# Shaping a minibinder against a polyketide cyclase

The target, a polyketide cyclase from Chloroflexi bacterium RBG_16_68_14: MPTIPFQTQINAPPEKVFAYVADLQKHPEWSHIEEMKKTSDGAVGVGSTYESRGKNLGMTTTDKIEVTEYQSNQRIGWRSRGGFGMQFNWSFEVQPQGDGTLLIERFEPPSGAIANLIGRFAQKSTVTAIQEGLARIKEKLEESARCLF

The starting design, a minibinder of 93 residues: MEEKYTEEELKEHLKQLKQLTKIVVADLKTNPDKKDKDKMVKNMFEVFKYMKKKVREVNNPELEKMWLEIYEEFVKELKKLGIDTEDLEEELQ

The two are predicted to dock like this:
């Protein structure tokens, strides 16, 4: 099933936007994730792994993350595996838009009994968290762009 | 290949299961929609079945006891609400 992507326009160059969002260890700067630590060696790319910790529905969760797509200055996709063995697929994509950037975040939830329960109680809060995260990313990147004057 | 979890990860998953159980029971107490409640109960038993399998794969009696305590409390709460669980309990065994 296709999912409507979440998006925001950012007054910063696409390369700068991509560099920020593709640095997954910066998640705590803009999301509710409390820690994000790279667990693989080398530069980010397909196969890079991370471990994250945060709270969802009042529960501390620890997720294992693997980068599944990587196109420099365009797109990063990753899989997270967390509580109850659930797997989520996420991505950021950047597209030039005028003098700035369209940042697109996509979220593909799992299916099945566990997902149905979690979705029933967490869908609204997840949508809100994504929208707030995009707003914070925009604020940080536009603040940095202004400082170059 | 199936995902394998460490004992530490499974203990975390069991804490999450306990919290999920509390959330579901709270909803069942006030939810007027019988079909939605039946679906949630069925889905919860699928979650317990999955977690039972994963806990047994690591062969740790402490984790098995944690699973059982959470399960028994859930069934107890369902019985207080008048929800018949016998068929679903048999499927778990």
């Amino acid at each position: 099933m296709p999912t409507i992507p979440f998006q925001t326009q950012i007054n910063a160059p696409p390369e700068k936007v991509f560099a920020y969002v593709a640095d997954l260890q910066k998640h705590p700067e803009w999301s509710h994730i409390e820690e994000m630590k790279k667990t693989s060696d080398g530069a980010v790319g397909v196969g890079s792994t991370y471990e994250s910790r945060g709270k969802n529905l009042g529960m501390t969760t620890t997720d294992k993350i693997e980068v599944t797509e990587y196109q420099s200055n365009q797109r990063i996709g990753w899989r997270s595996r967390g509580g109850f063995g659930m797997q989520f697929n996420w991505s950021f994509e950047v597209q030039p838009q005028g003098d700035g950037t369209l940042l697109i975040e996509r979220f593909e939830p799992p299916s099945g009994a566990i997902a149905n329960l979690i979705g029933r109680f967490a869908q609204k809060s997840t949508v809100t968290a994504i929208q707030e995260g995009l707003a914070r990313i925009k604020e940080k990147l536009e603040e940095s762009a202004r400082c170059l004057f | 290949m199936e995902e394998k979890y460490t004992e530490e990860e499974l203990k975390e998953h069991l804490k999450q299961l306990k919290q999920l159980t509390k959330i579901v029971v709270a909803d069942l107490k006030t939810n007027p929609d019988k079909k939605d409640k039946d679906k949630m109960v069925k889905n919860m038993f699928e979650v317990f079945k999955y977690m039972k399998k994963k806990v047994r794969e690591v062969n740790n009696p402490e984790l098995e006891k944690m699973w059982l305590e959470i399960y028994e409390e859930f069934v107890k709460e369902l019985k207080k609400l008048g929800i018949d669980t016998e068929d679903l309990e048999e499927e778990l065994q």

The site on the target combined a largely hydrophobic helical stretch (Ala113 to Phe121) with strand and loop residues from Leu57 to Lys64 and Arg81 to Gly85. The binder covered it with its first two helices and its N-terminal loop. Every structure and binding effect described here was computed, and none was measured.

Each candidate carried mutations in the binder and was compared with the template, the best design up to that point.

## The second helix and the target's strands

The first candidate changed glutamate 12 to glutamine and valine 47 to glutamate. Glu12 had only grazed target Thr60, while Val47 lay against target Phe84 and Ile114. The model judged this candidate far less likely to bind and could not place it reliably. Burying a charge between two hydrophobic side chains was the probable cost.

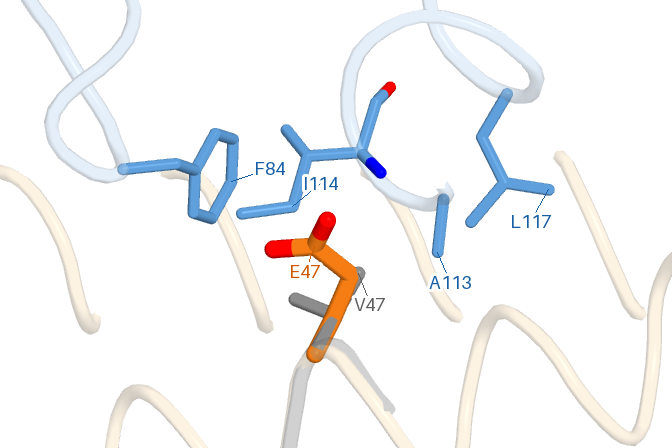
Valine 47 to glutamate, overlaid on the template's pose near target Phe84 and Ile114, with the old side chain gray, the new one orange and target residues blue. In every panel, a dashed line is a polar contact in that particular model; some don't hold up in repeat predictions, and the text doesn't count them.

Next, glutamate 9 to lysine reversed the charge of a first-helix residue that formed a salt bridge with target Lys64. The predicted likelihood of binding hardly moved, and the template was retained. Lys9 hydrogen-bonded to the backbone of target Thr62, as did binder Glu12, while binder Tyr50 gained a bond to the backbone of target Gly85. These may have offset the lost bridge.

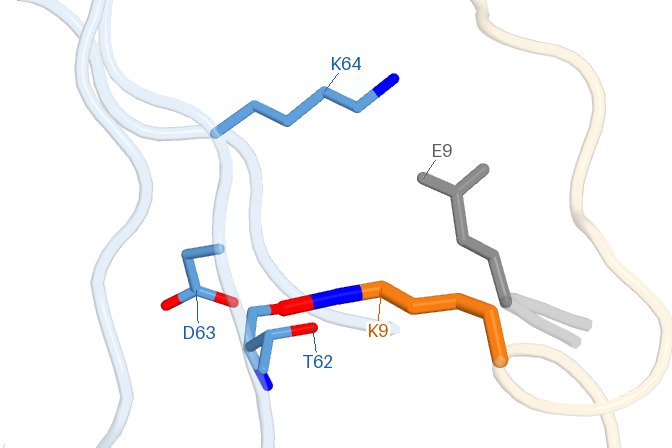
Glutamate 9 to lysine beside target Thr62, Asp63 and Lys64.

Methionine 40 to glutamine was then paired with valine 47 to lysine. Met40 had rested on target Leu117, Arg120 and Phe121, and Val47 on target Phe84 and Ile114. By the model, binding became far less likely. No dependable pose emerged, plausibly because both mutations put polar groups against a nonpolar surface.

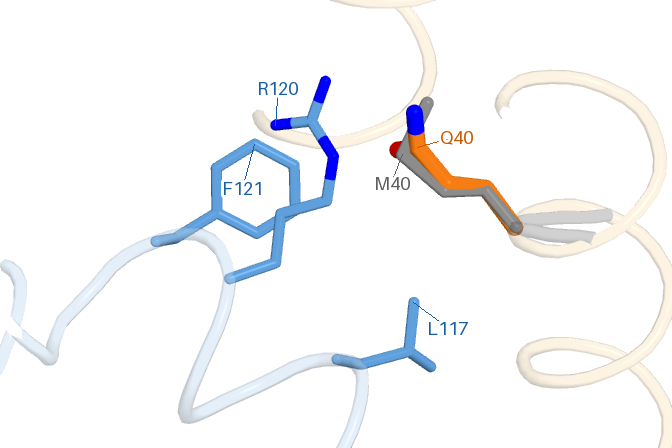
Methionine 40 to glutamine, overlaid on the template's pose near target Leu117, Arg120 and Phe121.

## The polar rim

Glutamate 3 to alanine, in the N-terminal loop, and aspartate 36 to alanine, in the second helix, removed the salt-bridge partners of target Arg81 and Arg120, respectively. The candidate was less likely to bind, by the model, and its position was uncertain. Lost charge pairing could explain this, though the two contributions could not be separated.

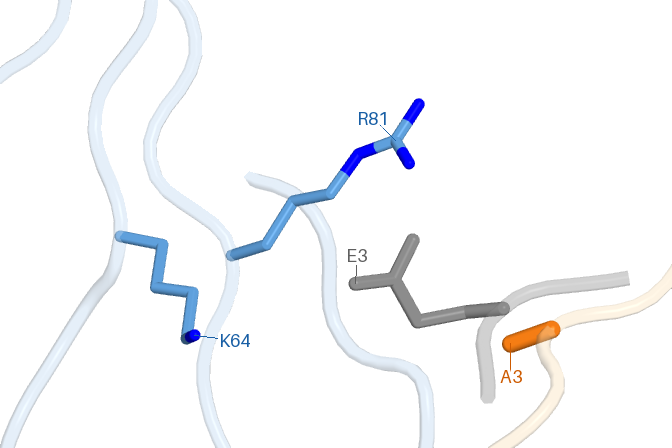
Glutamate 3 to alanine near target Lys64 and Arg81.

In the first helix, histidine 13 to isoleucine accompanied glutamine 16 to threonine. His13 had touched target Gly83, and Gln16 target Met59 and Phe84. The model rated binding less likely and settled on no clear arrangement. Both replacements branch at the beta carbon, which may have suited the helix poorly or crowded the target.

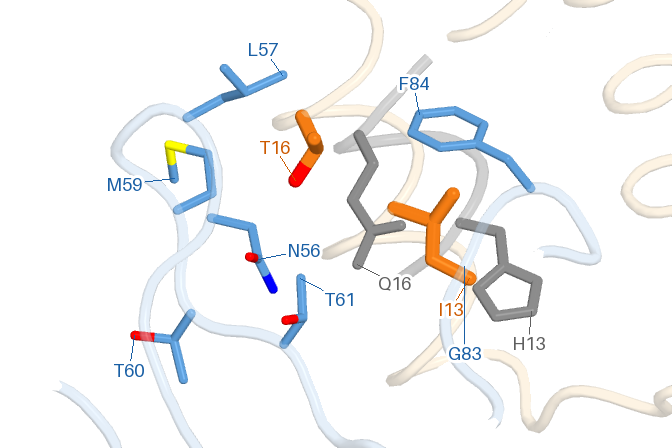
Histidine 13 to isoleucine and glutamine 16 to threonine near target Met59, Gly83 and Phe84.

Glutamate 9 to glycine deleted the side chain that paired with target Lys64. Binding was predicted to be less likely, with no trustworthy pose. Because lysine had been tolerated here, the missing salt bridge seemed an insufficient explanation. Glycine may have loosened the helix, and it offered no side chain for a substitute bond.

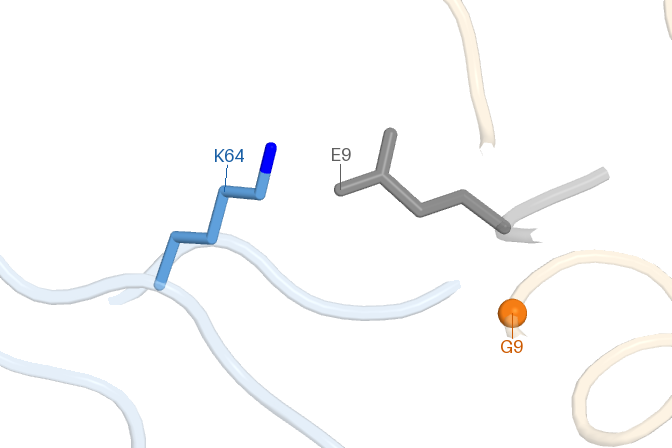
Glutamate 9 to glycine opposite target Lys64.

## Along the hydrophobic patch

Leucine 17 to phenylalanine and leucine 20 to glutamine altered two first-helix residues that leaned on target Phe84. The model found this candidate far less likely to bind and gave it no reliable placement. Extra bulk at position 17, polarity at position 20, or both could have spoiled the packing.

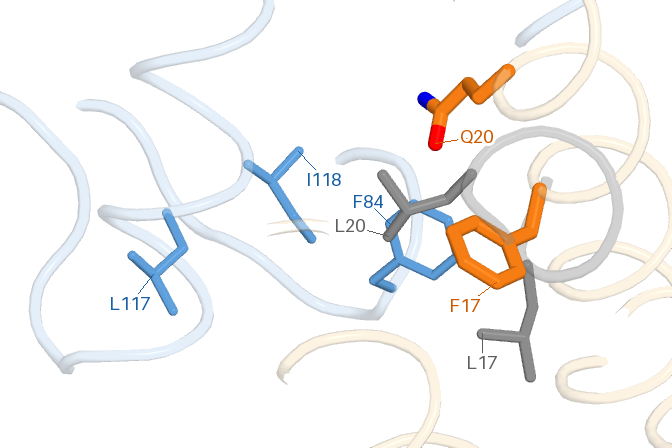
Leucine 17 to phenylalanine and leucine 20 to glutamine near target Phe84, Leu117 and Ile118.

The next candidate combined isoleucine 23 to leucine with tyrosine 71 to phenylalanine. Ile23 had contacted target Leu57 and Phe121, whereas Tyr71, in the third helix, had no persistent target contact. This pair was more likely to bind, by the model, and became the template. Leu23 kept the contact with target Phe121, binder Leu20 switched from target Phe84 to Phe121, and binder Lys15 reached target Met59. Leucine may have seated the helix better, but Phe71, still without steady target contact, could have acted through the binder's fold.

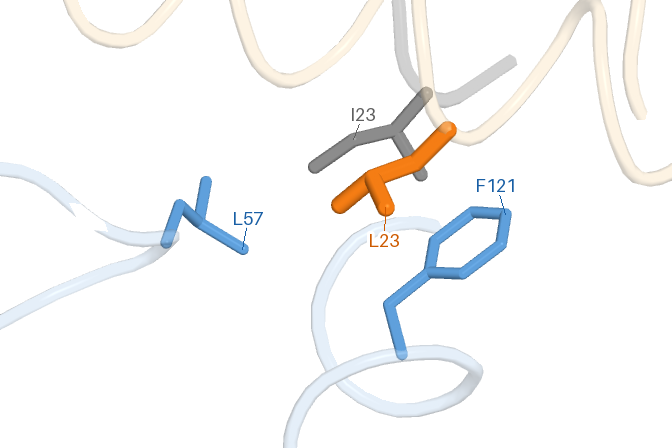
Isoleucine 23 to leucine beside target Leu57 and Phe121.

Histidine 13 to glutamine was tested with asparagine 43 to glutamate. His13 had sat against target Gly83, and Asn43, in the second helix, against target Ala113 and Leu117. By the model, the candidate was far more likely to bind, and both mutations were carried forward. Gln13 added a hydrogen bond to the backbone of target Phe84, while Glu43 kept its predecessor's contacts. Binder Leu20 and Val24 gained contact with target Leu117, although binder Asp27 lost its salt bridge to target Arg120. The new bond and extra packing plausibly helped, but neither mutation was tested alone.

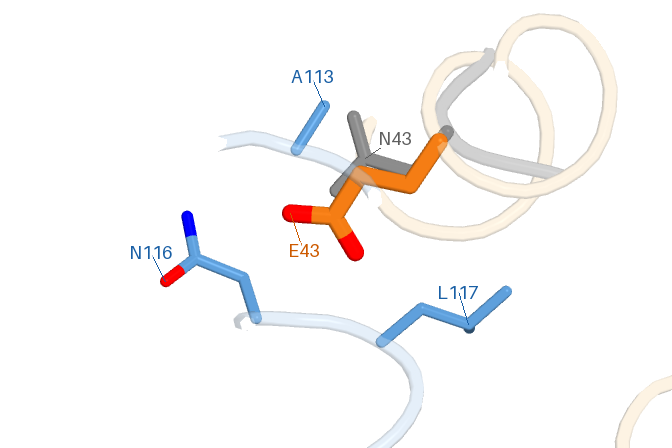
Asparagine 43 to glutamate beside target Ala113, Asn116 and Leu117.

## Around the target's Phe84 loop

Glutamine 13 to threonine came with tyrosine 50 to isoleucine. Gln13 had touched target Gly83 and bonded to the Phe84 backbone. Tyr50, in the second helix, had covered target Phe84, Gly85 and Ile114 and bonded to the Gly85 backbone. Modelled binding became far less likely. Thr13 merely touched target Phe84, and Ile50 only target Ile114, suggesting that the shorter side chains could not span the same surface or make either bond.

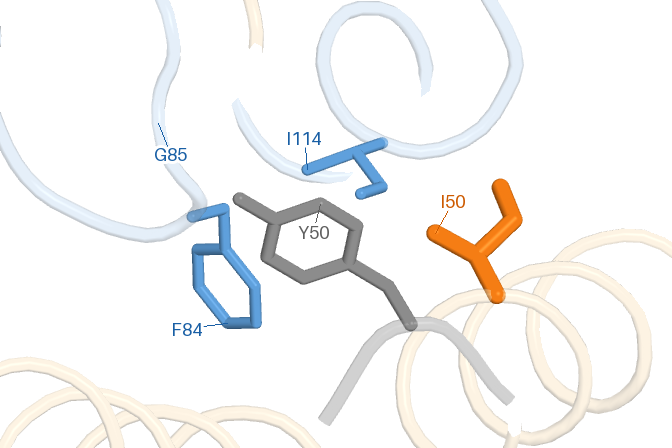
Tyrosine 50 to isoleucine near target Phe84, Gly85 and Ile114.

Another candidate changed glutamate 3 to isoleucine and tyrosine 50 to phenylalanine, removing the partner of target Arg81 and the hydroxyl facing target Gly85. It was about as likely to bind, by the model, so the template stood. Ile3 lay against target Arg81 and Gly85, and Phe50 preserved all the tyrosine's packing without its hydrogen bond. The ring apparently mattered more than the hydroxyl.

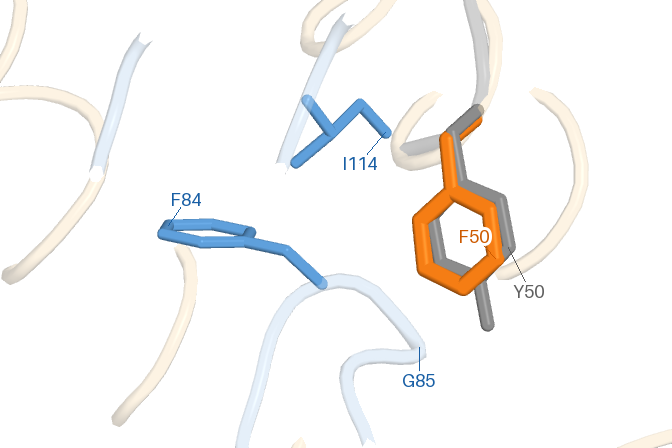
Tyrosine 50 to phenylalanine near target Phe84, Gly85 and Ile114.

Glutamine 16 to asparagine shortened a side chain that had rested on target Met59 and Phe84. The model considered binding more likely, making this the new template. Asn16 stayed against target Met59 and hydrogen-bonded to the backbone of target Thr60. Binder Gln19 also bonded to the backbone of target Leu57, and binder Leu20 reached target Met59. The shorter amide probably matched the distance to the strand and let the helix settle against it.

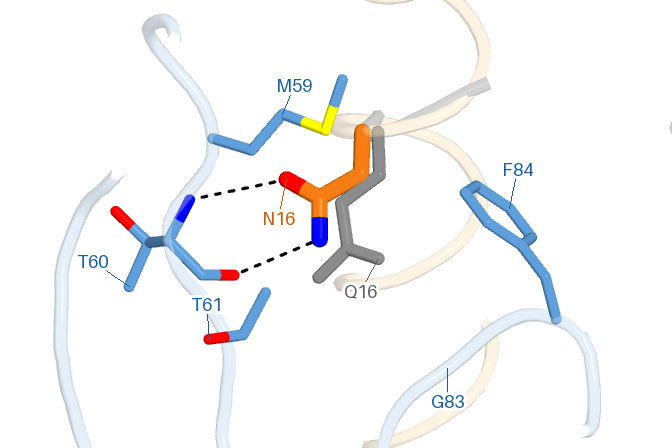
Glutamine 16 to asparagine near target Met59, Thr60 and Phe84.

Tyrosine 50 to methionine exchanged the ring covering target Phe84, Gly85 and Ile114 for a flexible chain. The result was far less likely to bind, by the model. Met50 touched only target Phe84, and binder Gln13 lost its hold on target Gly83 and Phe84. Hydrophobicity alone seemed insufficient: a flat ring probably braced this whole region.

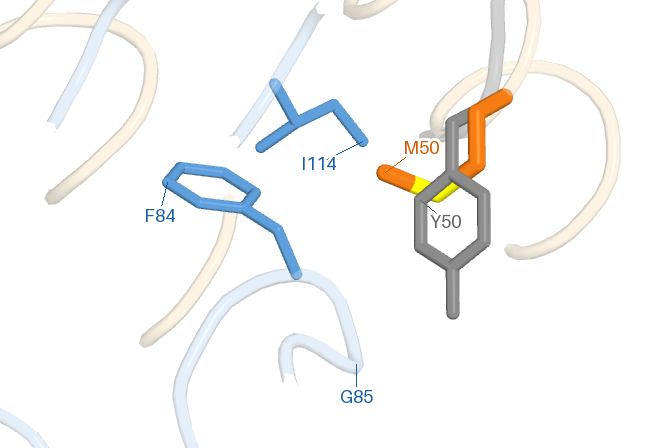
Tyrosine 50 to methionine near target Phe84, Gly85 and Ile114.

## The first helix and the flanking arginines

Leucine 20 to glycine was combined with aspartate 36 to serine. Leu20 by now nestled among target Met59, Leu117, Ile118 and Phe121, and Asp36 paired with target Arg120. The predicted chance of binding fell sharply, and no convincing pose remained. Glycine presumably left a cavity and weakened the helix, though losing the salt bridge may also have contributed.

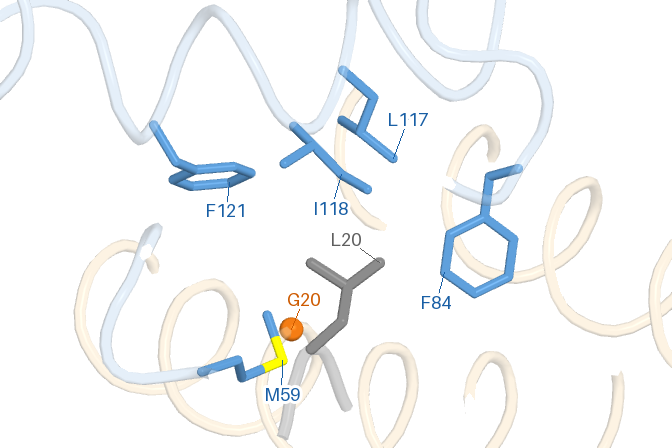
Leucine 20 to glycine among target Met59, Phe84, Leu117, Ile118 and Phe121.

Glutamate 12 to glutamine was then tried alone. In this template, Glu12 lay along target Thr60 and Thr61 and hydrogen-bonded to Thr62. The model found binding about equally likely, and the mutation was not kept. Gln12 touched only target Thr60, so the other contacts appeared dispensable. This pointed to Glu47 as the first candidate's main liability, although the templates differed.

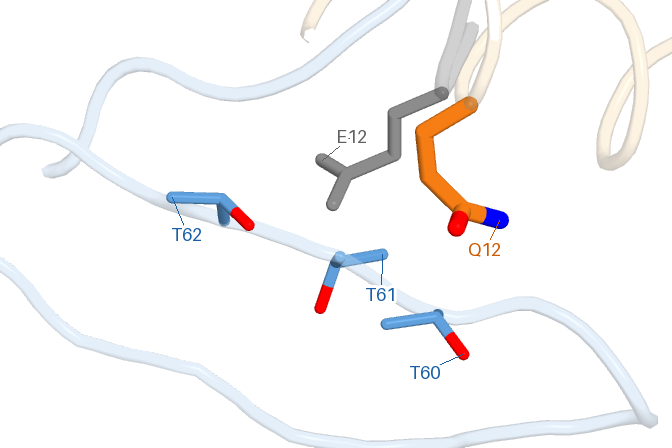
Glutamate 12 to glutamine beside target Thr60, Thr61 and Thr62.

Glutamate 3 to isoleucine, on its own, replaced the residue paired with target Arg81. Predicted binding was essentially unchanged, as was the template. Ile3 rested on target Gly85, suggesting that the salt bridge contributed little or that packing could replace it.

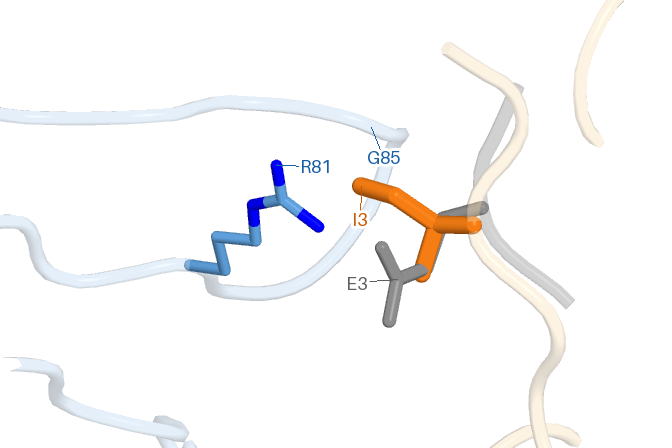
Glutamate 3 to isoleucine near target Arg81 and Gly85.

## The interface as a whole

The best design carried five mutations: histidine 13 to glutamine, glutamine 16 to asparagine, isoleucine 23 to leucine, asparagine 43 to glutamate and tyrosine 71 to phenylalanine. By the model, it was far more likely to bind than the starting design, and its interface was predicted with confidence.

Its sequence: MEEKYTEEELKEQLKNLKQLTKLVVADLKTNPDKKDKDKMVKEMFEVFKYMKKKVREVNNPELEKMWLEIFEEFVKELKKLGIDTEDLEEELQ

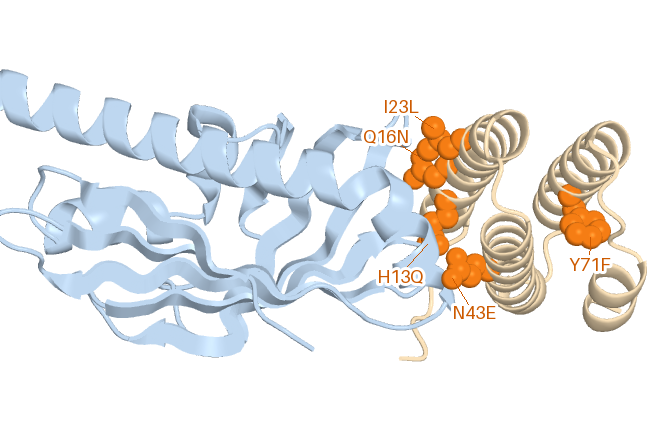
The final complex, with the target pale blue, the binder pale orange and side chains that differ from the start as orange spheres.

The predictions favored a nonpolar center, with binder Leu17, Leu20, Leu23, Met40 and Val47 covering target Phe84, Ile114, Leu117 and Phe121, although mutations at those positions were tested only in pairs. Position 50 called for an aromatic ring, with or without a hydroxyl. Beside this center, the model preferred amides that reached the target's backbone: Asn16 to Thr60 and, in combination with Glu43, Gln13 to Phe84.

At the rim, binder positions 3, 9 and 12 each tolerated losing their negative charge. Asp36 was prudent to keep opposite target Arg120, though its role was never isolated. The predictions argued against charged or polar groups in the hydrophobic center, glycine in the first helix, beta-branched residues at positions 13 and 16, and nonaromatic side chains at position 50.